# Side-chain substitutions in a nanobody against a cupin protein

The target was a cupin domain-containing protein from a Gemmatimonadota bacterium.

Target sequence: MDHPISTPQHLAKLVDYQDGSVVSRVLFRGPGGTITLFAFAEGQGLSEHTNPNDAVVQILDGEVSIRIAETIHHVEEGGVLHLPPSVPHALLEGAPFKMLLTLLKVPPRED

Starting nanobody, numbered sequentially rather than by an antibody scheme: EVQLVESGGGVVQPGGSLRLSCVASRIKLRIFEVAWYRQTPGNQRDWLATIEQSGGTDYADSVKGRFTVSRDNAKNTVYLQMNSLRPEDTALYYCRDEVWDYWGQGTLVTVSS

In silico complex, binder last:
């Protein structure tokens, strides 16, 4: 029976690689956004897409190349990168990595 | 680019059953947490059910025992099986990717007396 994380945990230990796969676990979800932990096995990535929200990626294990628009950023363990809203981005395939994704939701527009 | 499309809604008598589908394009639902919500006019969207990437499920009290969420990774599809439907289940039903906050446009379920 799963419980919310309410005691200190080691982030990288909360998720394990699965061969040929991407594993994800939502750590927190609220009105202001989500925090999700991922483990990408070798050869796994995330194809190019856009999102209207700000996202922040933190690499917890391994390394990954992240394309934002036409620029490729190489992010090593301990690195952080902002994914700007509405700008295409992709997580490129390569070596295994673990990351923490924080999605910061844009408030609804008022008229 | 990323689209979630719900289908399977319709008109059903009280006590009937429907199965809703949520199909995604340009993003693989198998690697995310996906949830179902419903909305009546003038109200907020209400959470109903979640299926985690691991396969674990959770349900709102109002639908527990009547609704079942499931996933078919080969078809990039999440399902909501709705049994023992009641007039108060009449709503627009949405699926949502809980990680990236993508929503479908909804499928209408009407439980007519």

All structures and changes in binding described here were predicted by computation, and none was measured.

## Round 1: Arg96→Leu

Arg96→Leu, in the binder's CDR3, left predicted binding essentially unchanged. The arginine lay near the target's Lys105, another positive charge, while leucine made no lasting contact. Removing the like charge brought no clear benefit, which suggests that the repulsion was mild. The starting design remained the incumbent, the best design so far.

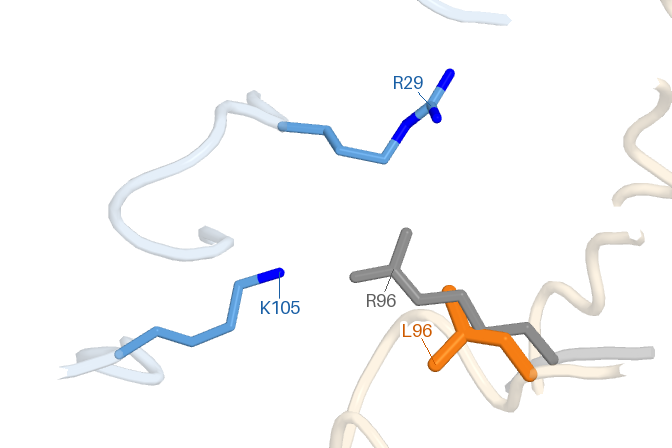
Arg96→Leu with the target's Arg29 and Lys105, showing the old side chain in gray, the new one in orange and target residues in blue. Only one of the repeated predictions is pictured each time, with dashes for its possible hydrogen bonds; the text goes by what most predictions agree on, which may be fewer bonds.

## Round 2: Tyr102→Phe

With Tyr102→Phe in CDR3, the nanobody was predicted to bind far more weakly. Tyrosine had hydrogen-bonded to the backbone of Thr50, in a target loop, and phenylalanine lacks the hydroxyl for that bond. The variant could not be placed confidently on the target, so the explanation is tentative. Tyrosine stayed.

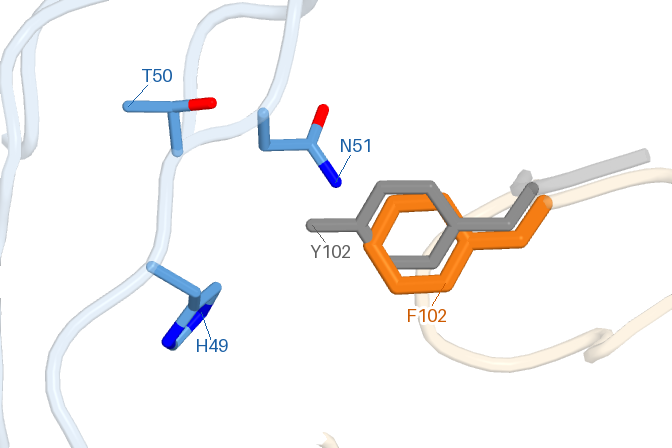
Tyr102→Phe with the target's His49, Thr50 and Asn51.

## Round 3: Trp100→Leu

Trp100→Leu, also in CDR3, gave a better predicted binder and became the incumbent. Tryptophan had packed against the target's Leu46, His49, Asn51, His89, Leu101 and Leu103. Leucine gave up this packing but kept the backbone hydrogen bond to Asn51, and the binder's Tyr102 now rested against Asn51 too. The smaller side chain may have let the loop settle more comfortably.

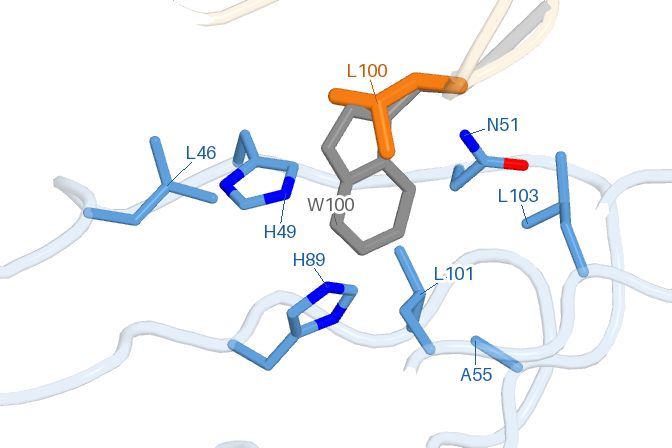
Trp100→Leu with the target's Leu46, His49, Asn51, His89, Leu101 and Leu103.

## Round 4: Val99→Pro

The neighbouring substitution Val99→Pro was predicted to improve binding greatly and was carried forward alongside Leu100. Proline kept valine's backbone hydrogen bond to the target's Thr34 and its packing on Thr36, while exchanging contact with Phe38 for Val26. The binder's Gln53, in CDR2, also gained a hydrogen bond to the backbone of the target's Ser24. Proline restricts backbone rotation and may have held CDR3 in a shape suited to these strands.

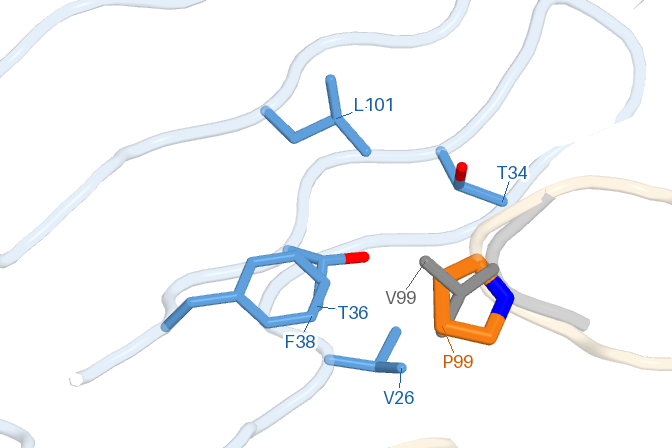
Val99→Pro with the target's Val26, Thr34, Thr36 and Phe38.

## Round 5: Ile31→Leu

In CDR1, Ile31→Leu was expected to make a much weaker binder and was discarded. Both isomers packed on the target's Val22 and formed a backbone hydrogen bond to Ser24, so their own contacts did not explain the difference. The binder's Gln53 did lose its bond to Ser24, hinting at a small shift along this strand.

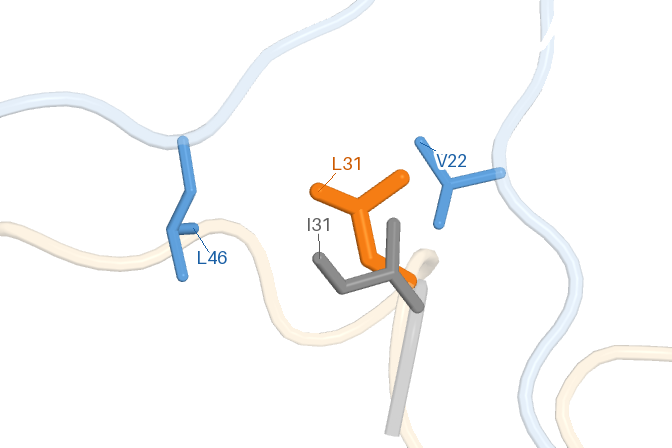
Ile31→Leu with the target's Val22 and Leu46.

## Round 6: Leu100→Trp

Leu100→Trp, which restored the original residue with Pro99 now beside it, was predicted to impair binding. Tryptophan recovered its broad packing, including the target's Leu46, His49 and Leu103, and retained the backbone bond to Asn51. Leucine had thus been favored with either neighbour, and it stayed. More extensive contact need not mean a better fit, perhaps because accommodating a bulky ring has its own cost.

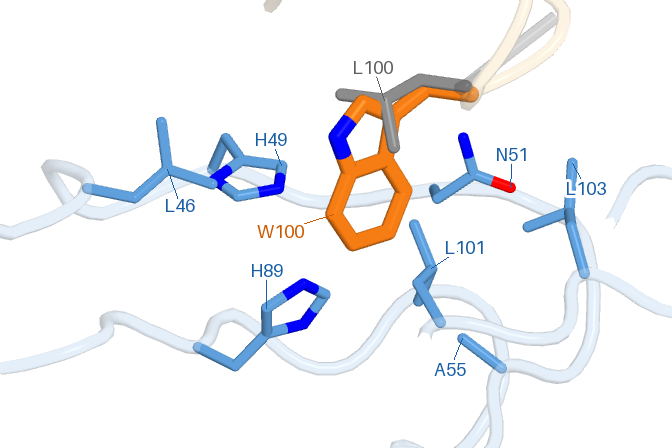
Leu100→Trp with the target's Leu46, His49, Asn51, His89, Leu101 and Leu103.

## Round 7: Ile31→Gln

By the model, Ile31→Gln made the nanobody far less likely to bind. Like leucine, glutamine preserved the contacts with the target's Val22 and Ser24, while the binder's Gln53 lost its bond to Ser24. Since a hydrophobic and a polar replacement behaved alike, shape may matter here: only isoleucine of the three branches next to the backbone. It was retained.

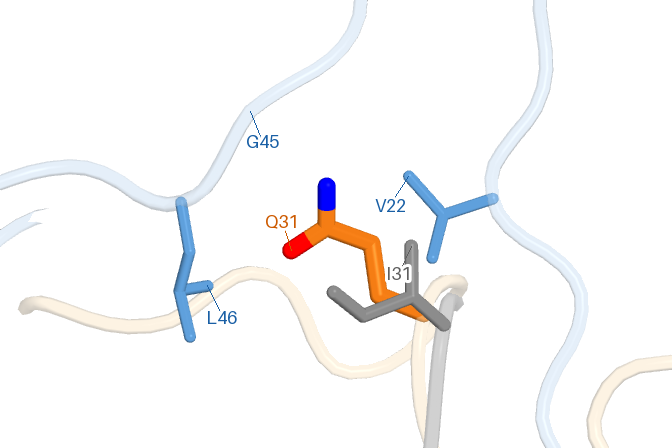
Ile31→Gln with the target's Val22, Gly45 and Leu46.

## Round 8: Asp101→Glu

Asp101→Glu, in CDR3, produced a much poorer predicted binder and was dropped. In the incumbent, aspartate packed against the target's Lys105 and formed a salt bridge with it. Glutamate carries the same charge one methylene farther out, which may have misplaced it, although the model offered no reliable complex to inspect.

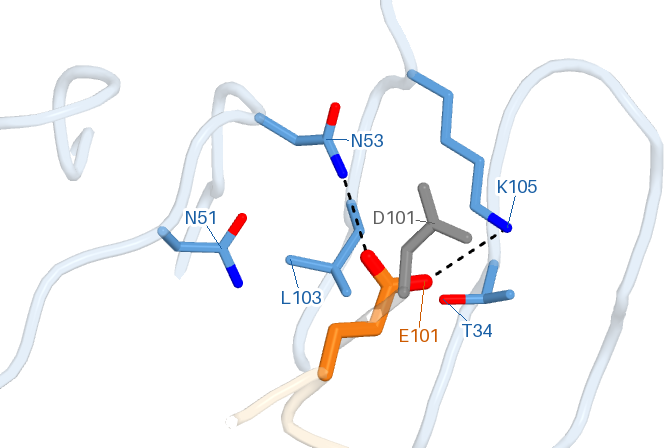
Asp101→Glu with the target's Asn53, Leu103 and Lys105.

## Round 9: Glu33→Tyr

The CDR1 substitution Glu33→Tyr was predicted to impair binding severely. Glutamate had lain against the target's Val26 and paired with the positive charge of Arg29. A bulky, neutral tyrosine cannot form that salt bridge, but with the variant's placement uncertain, the effects of charge and size could not be separated. The incumbent stood.

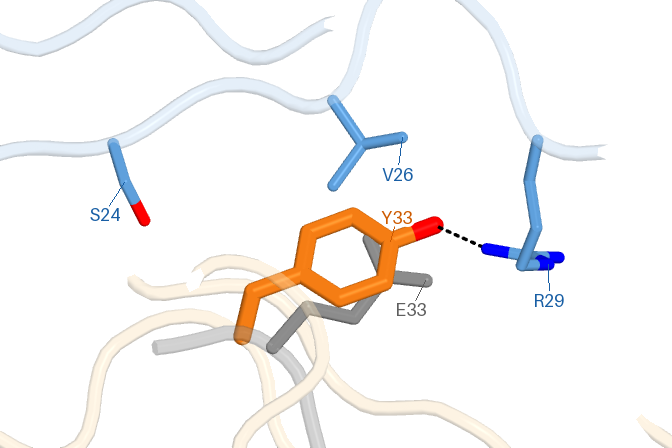
Glu33→Tyr with the target's Ser24, Val26 and Arg29.

## Round 10: Tyr102→Phe

Tyr102→Phe, now in the presence of Pro99 and Leu100, was again expected to give a far weaker binder. Tyrosine had bonded to the backbone of the target's Thr50 and packed on Asn51, whereas phenylalanine only grazed them. The binder's Gln53 also lost contact with the target's Val23 and Ser24. The hydroxyl therefore seemed to help position the whole nanobody, and tyrosine was kept.

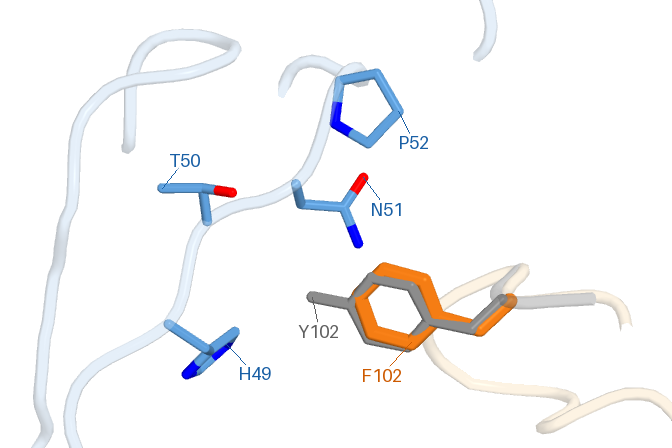
Tyr102→Phe with the target's His49, Thr50, Asn51 and Pro52.

## Round 11: Asp101→Thr

A design carrying Asp101→Thr was predicted to bind much more weakly and was set aside. Threonine hydrogen-bonded to the target's Asn53 and packed on Leu103, but the salt bridge to Lys105 was gone, as was the packing of the binder's Phe32 on the target's Leu46. The neutral contacts apparently could not replace the charge pair.

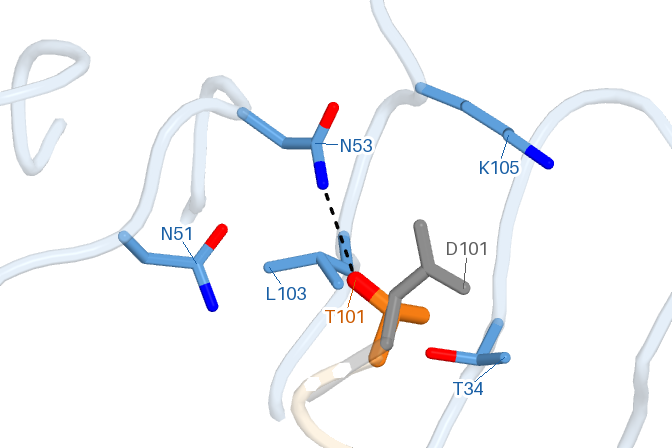
Asp101→Thr with the target's Asn53, Leu103 and Lys105.

## Round 12: Asp101→Ala

Asp101→Ala yielded a far poorer predicted binder, leaving the incumbent in place. Alanine's methyl group scarcely reached the target's Asn53 and Leu103 and offered Lys105 no partner. The binder's Phe32 again lost contact with the target's Leu46. Aspartate thus appeared to contribute an interaction, rather than merely being small enough to fit.

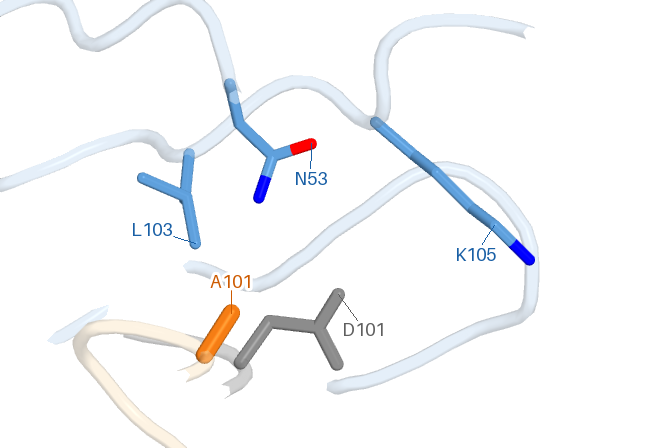
Asp101→Ala with the target's Asn53, Leu103 and Lys105.

## Round 13: Tyr102→Trp

Tyr102→Trp left the nanobody much less likely to bind, by the model, and was not adopted. Tryptophan packed on the target's His49 instead of engaging Thr50 and Asn51. Elsewhere, the binder's Arg26 bonded to the backbone of the target's Glu48, and Arg30 reached the target's Val22 and Gln44. Meanwhile the binder's Ile31 and Gln53 lost contacts along target residues 22–24. These changes suggest that the nanobody shifted once the tyrosine anchor was gone.

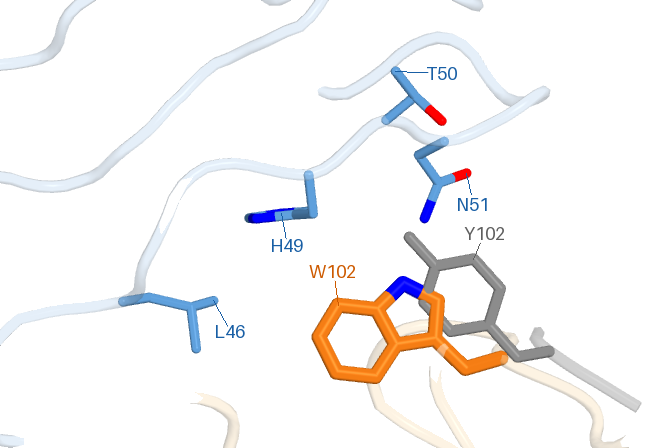
Tyr102→Trp with the target's Leu46, His49, Thr50 and Asn51.

## Round 14: Leu100→Ile

For Leu100→Ile, the prediction was much weaker binding, so leucine remained. Its only steady contact had been the backbone hydrogen bond to the target's Asn51, and no dependable arrangement emerged for isoleucine. Branching next to the backbone, absent in both leucine and tryptophan, may have disturbed the loop conformation that supports this bond.

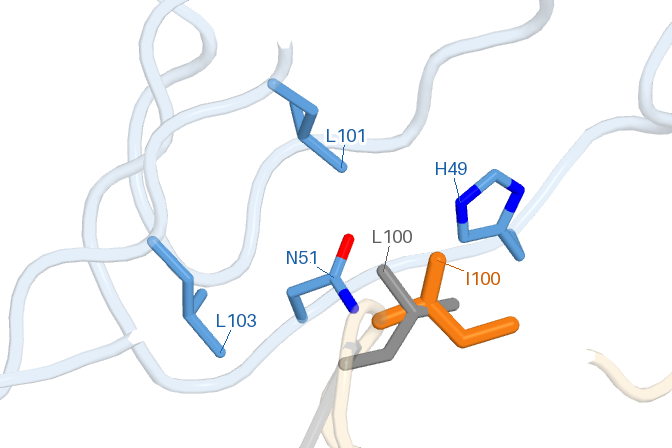
Leu100→Ile with the target's His49, Asn51, Leu101 and Leu103.

## Round 15: Lys28→Pro

With Lys28→Pro in CDR1, the nanobody was predicted to bind more tightly, and this design became the incumbent. Lysine had made no sustained contact, whereas proline packed on Leu46, in a target loop. The binder's Phe32 lost its own contact with that leucine. Proline's nonpolar ring plausibly suited the hydrophobic surface and may also have stiffened CDR1.

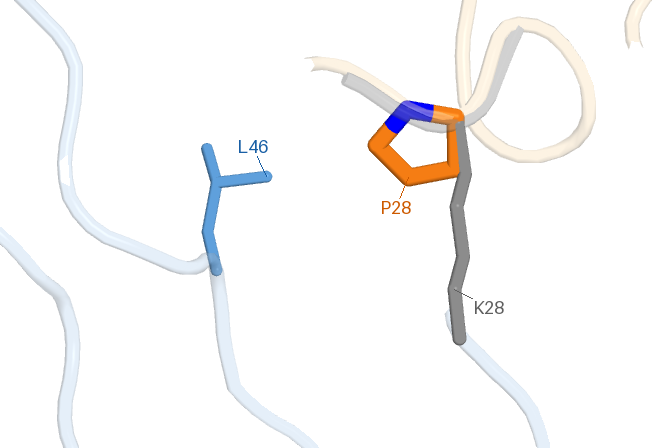
Lys28→Pro with the target's Leu46.

## Round 16: Asp101→His

Asp101→His was expected to make a far weaker binder and was rejected. Histidine packed against the target's Gly33, Thr34, Leu103 and Lys105 and hydrogen-bonded to Thr34, but formed no salt bridge. Taken with glutamate, threonine and alanine, this suggests that the position needs both a negative charge and aspartate's short reach.

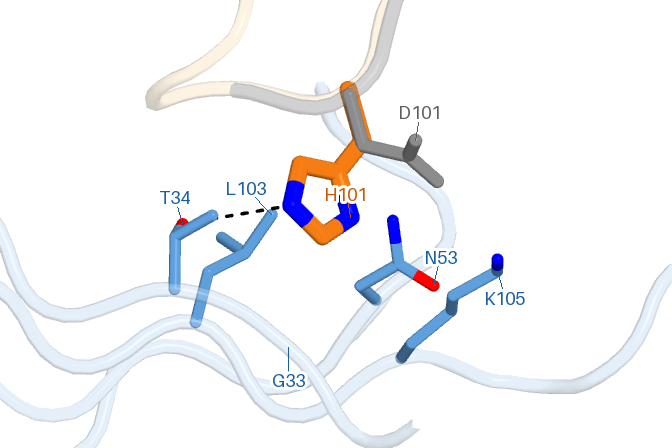
Asp101→His with the target's Gly33, Thr34, Leu103 and Lys105.

## The final design

The best design combined Lys28→Pro, Val99→Pro and Trp100→Leu. It was predicted to bind far more tightly than the starting nanobody, with a confidently modelled interface.

Final sequence: EVQLVESGGGVVQPGGSLRLSCVASRIPLRIFEVAWYRQTPGNQRDWLATIEQSGGTDYADSVKGRFTVSRDNAKNTVYLQMNSLRPEDTALYYCRDEPLDYWGQGTLVTVSS

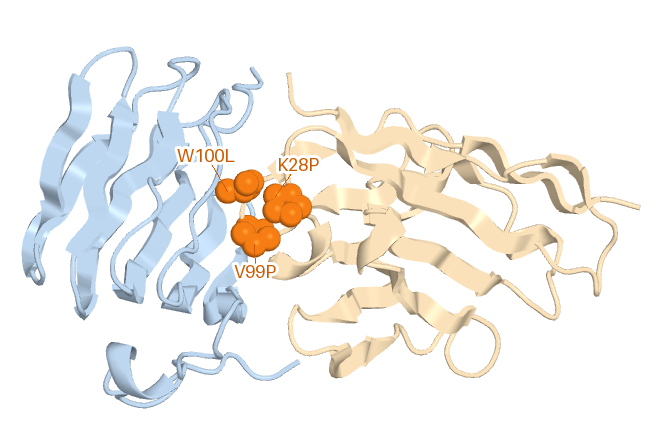
The whole final complex, with the target in pale blue, the binder in pale orange and side chains that differ from the start as orange spheres.

## What the target wants from a binder

The predictions favor precisely placed polar anchors: the binder's Asp101 against the target's Lys105, Tyr102 bonded to the backbone of Thr50, and Glu33 paired with Arg29. The binder's Glu98 also bridged to Arg29, Gln53 bonded along the strand at Val22 and Ser24, and Phe32 packed on Phe38, although these three were never varied.

Around the anchors, the predictions favor compact nonpolar side chains on the binder: Pro99 on the target's Val26 and Thr36, Pro28 on Leu46, Ile31 on Val22, and Leu100 with its backbone bonded to Asn51.

They disfavor lengthening or neutralizing the binder's Asp101, exchanging Tyr102 for a ring without its hydroxyl, and placing tyrosine at 33, leucine or glutamine at 31, or tryptophan or isoleucine at 100. At this site, neither chemical similarity nor additional contact reliably preserved predicted binding.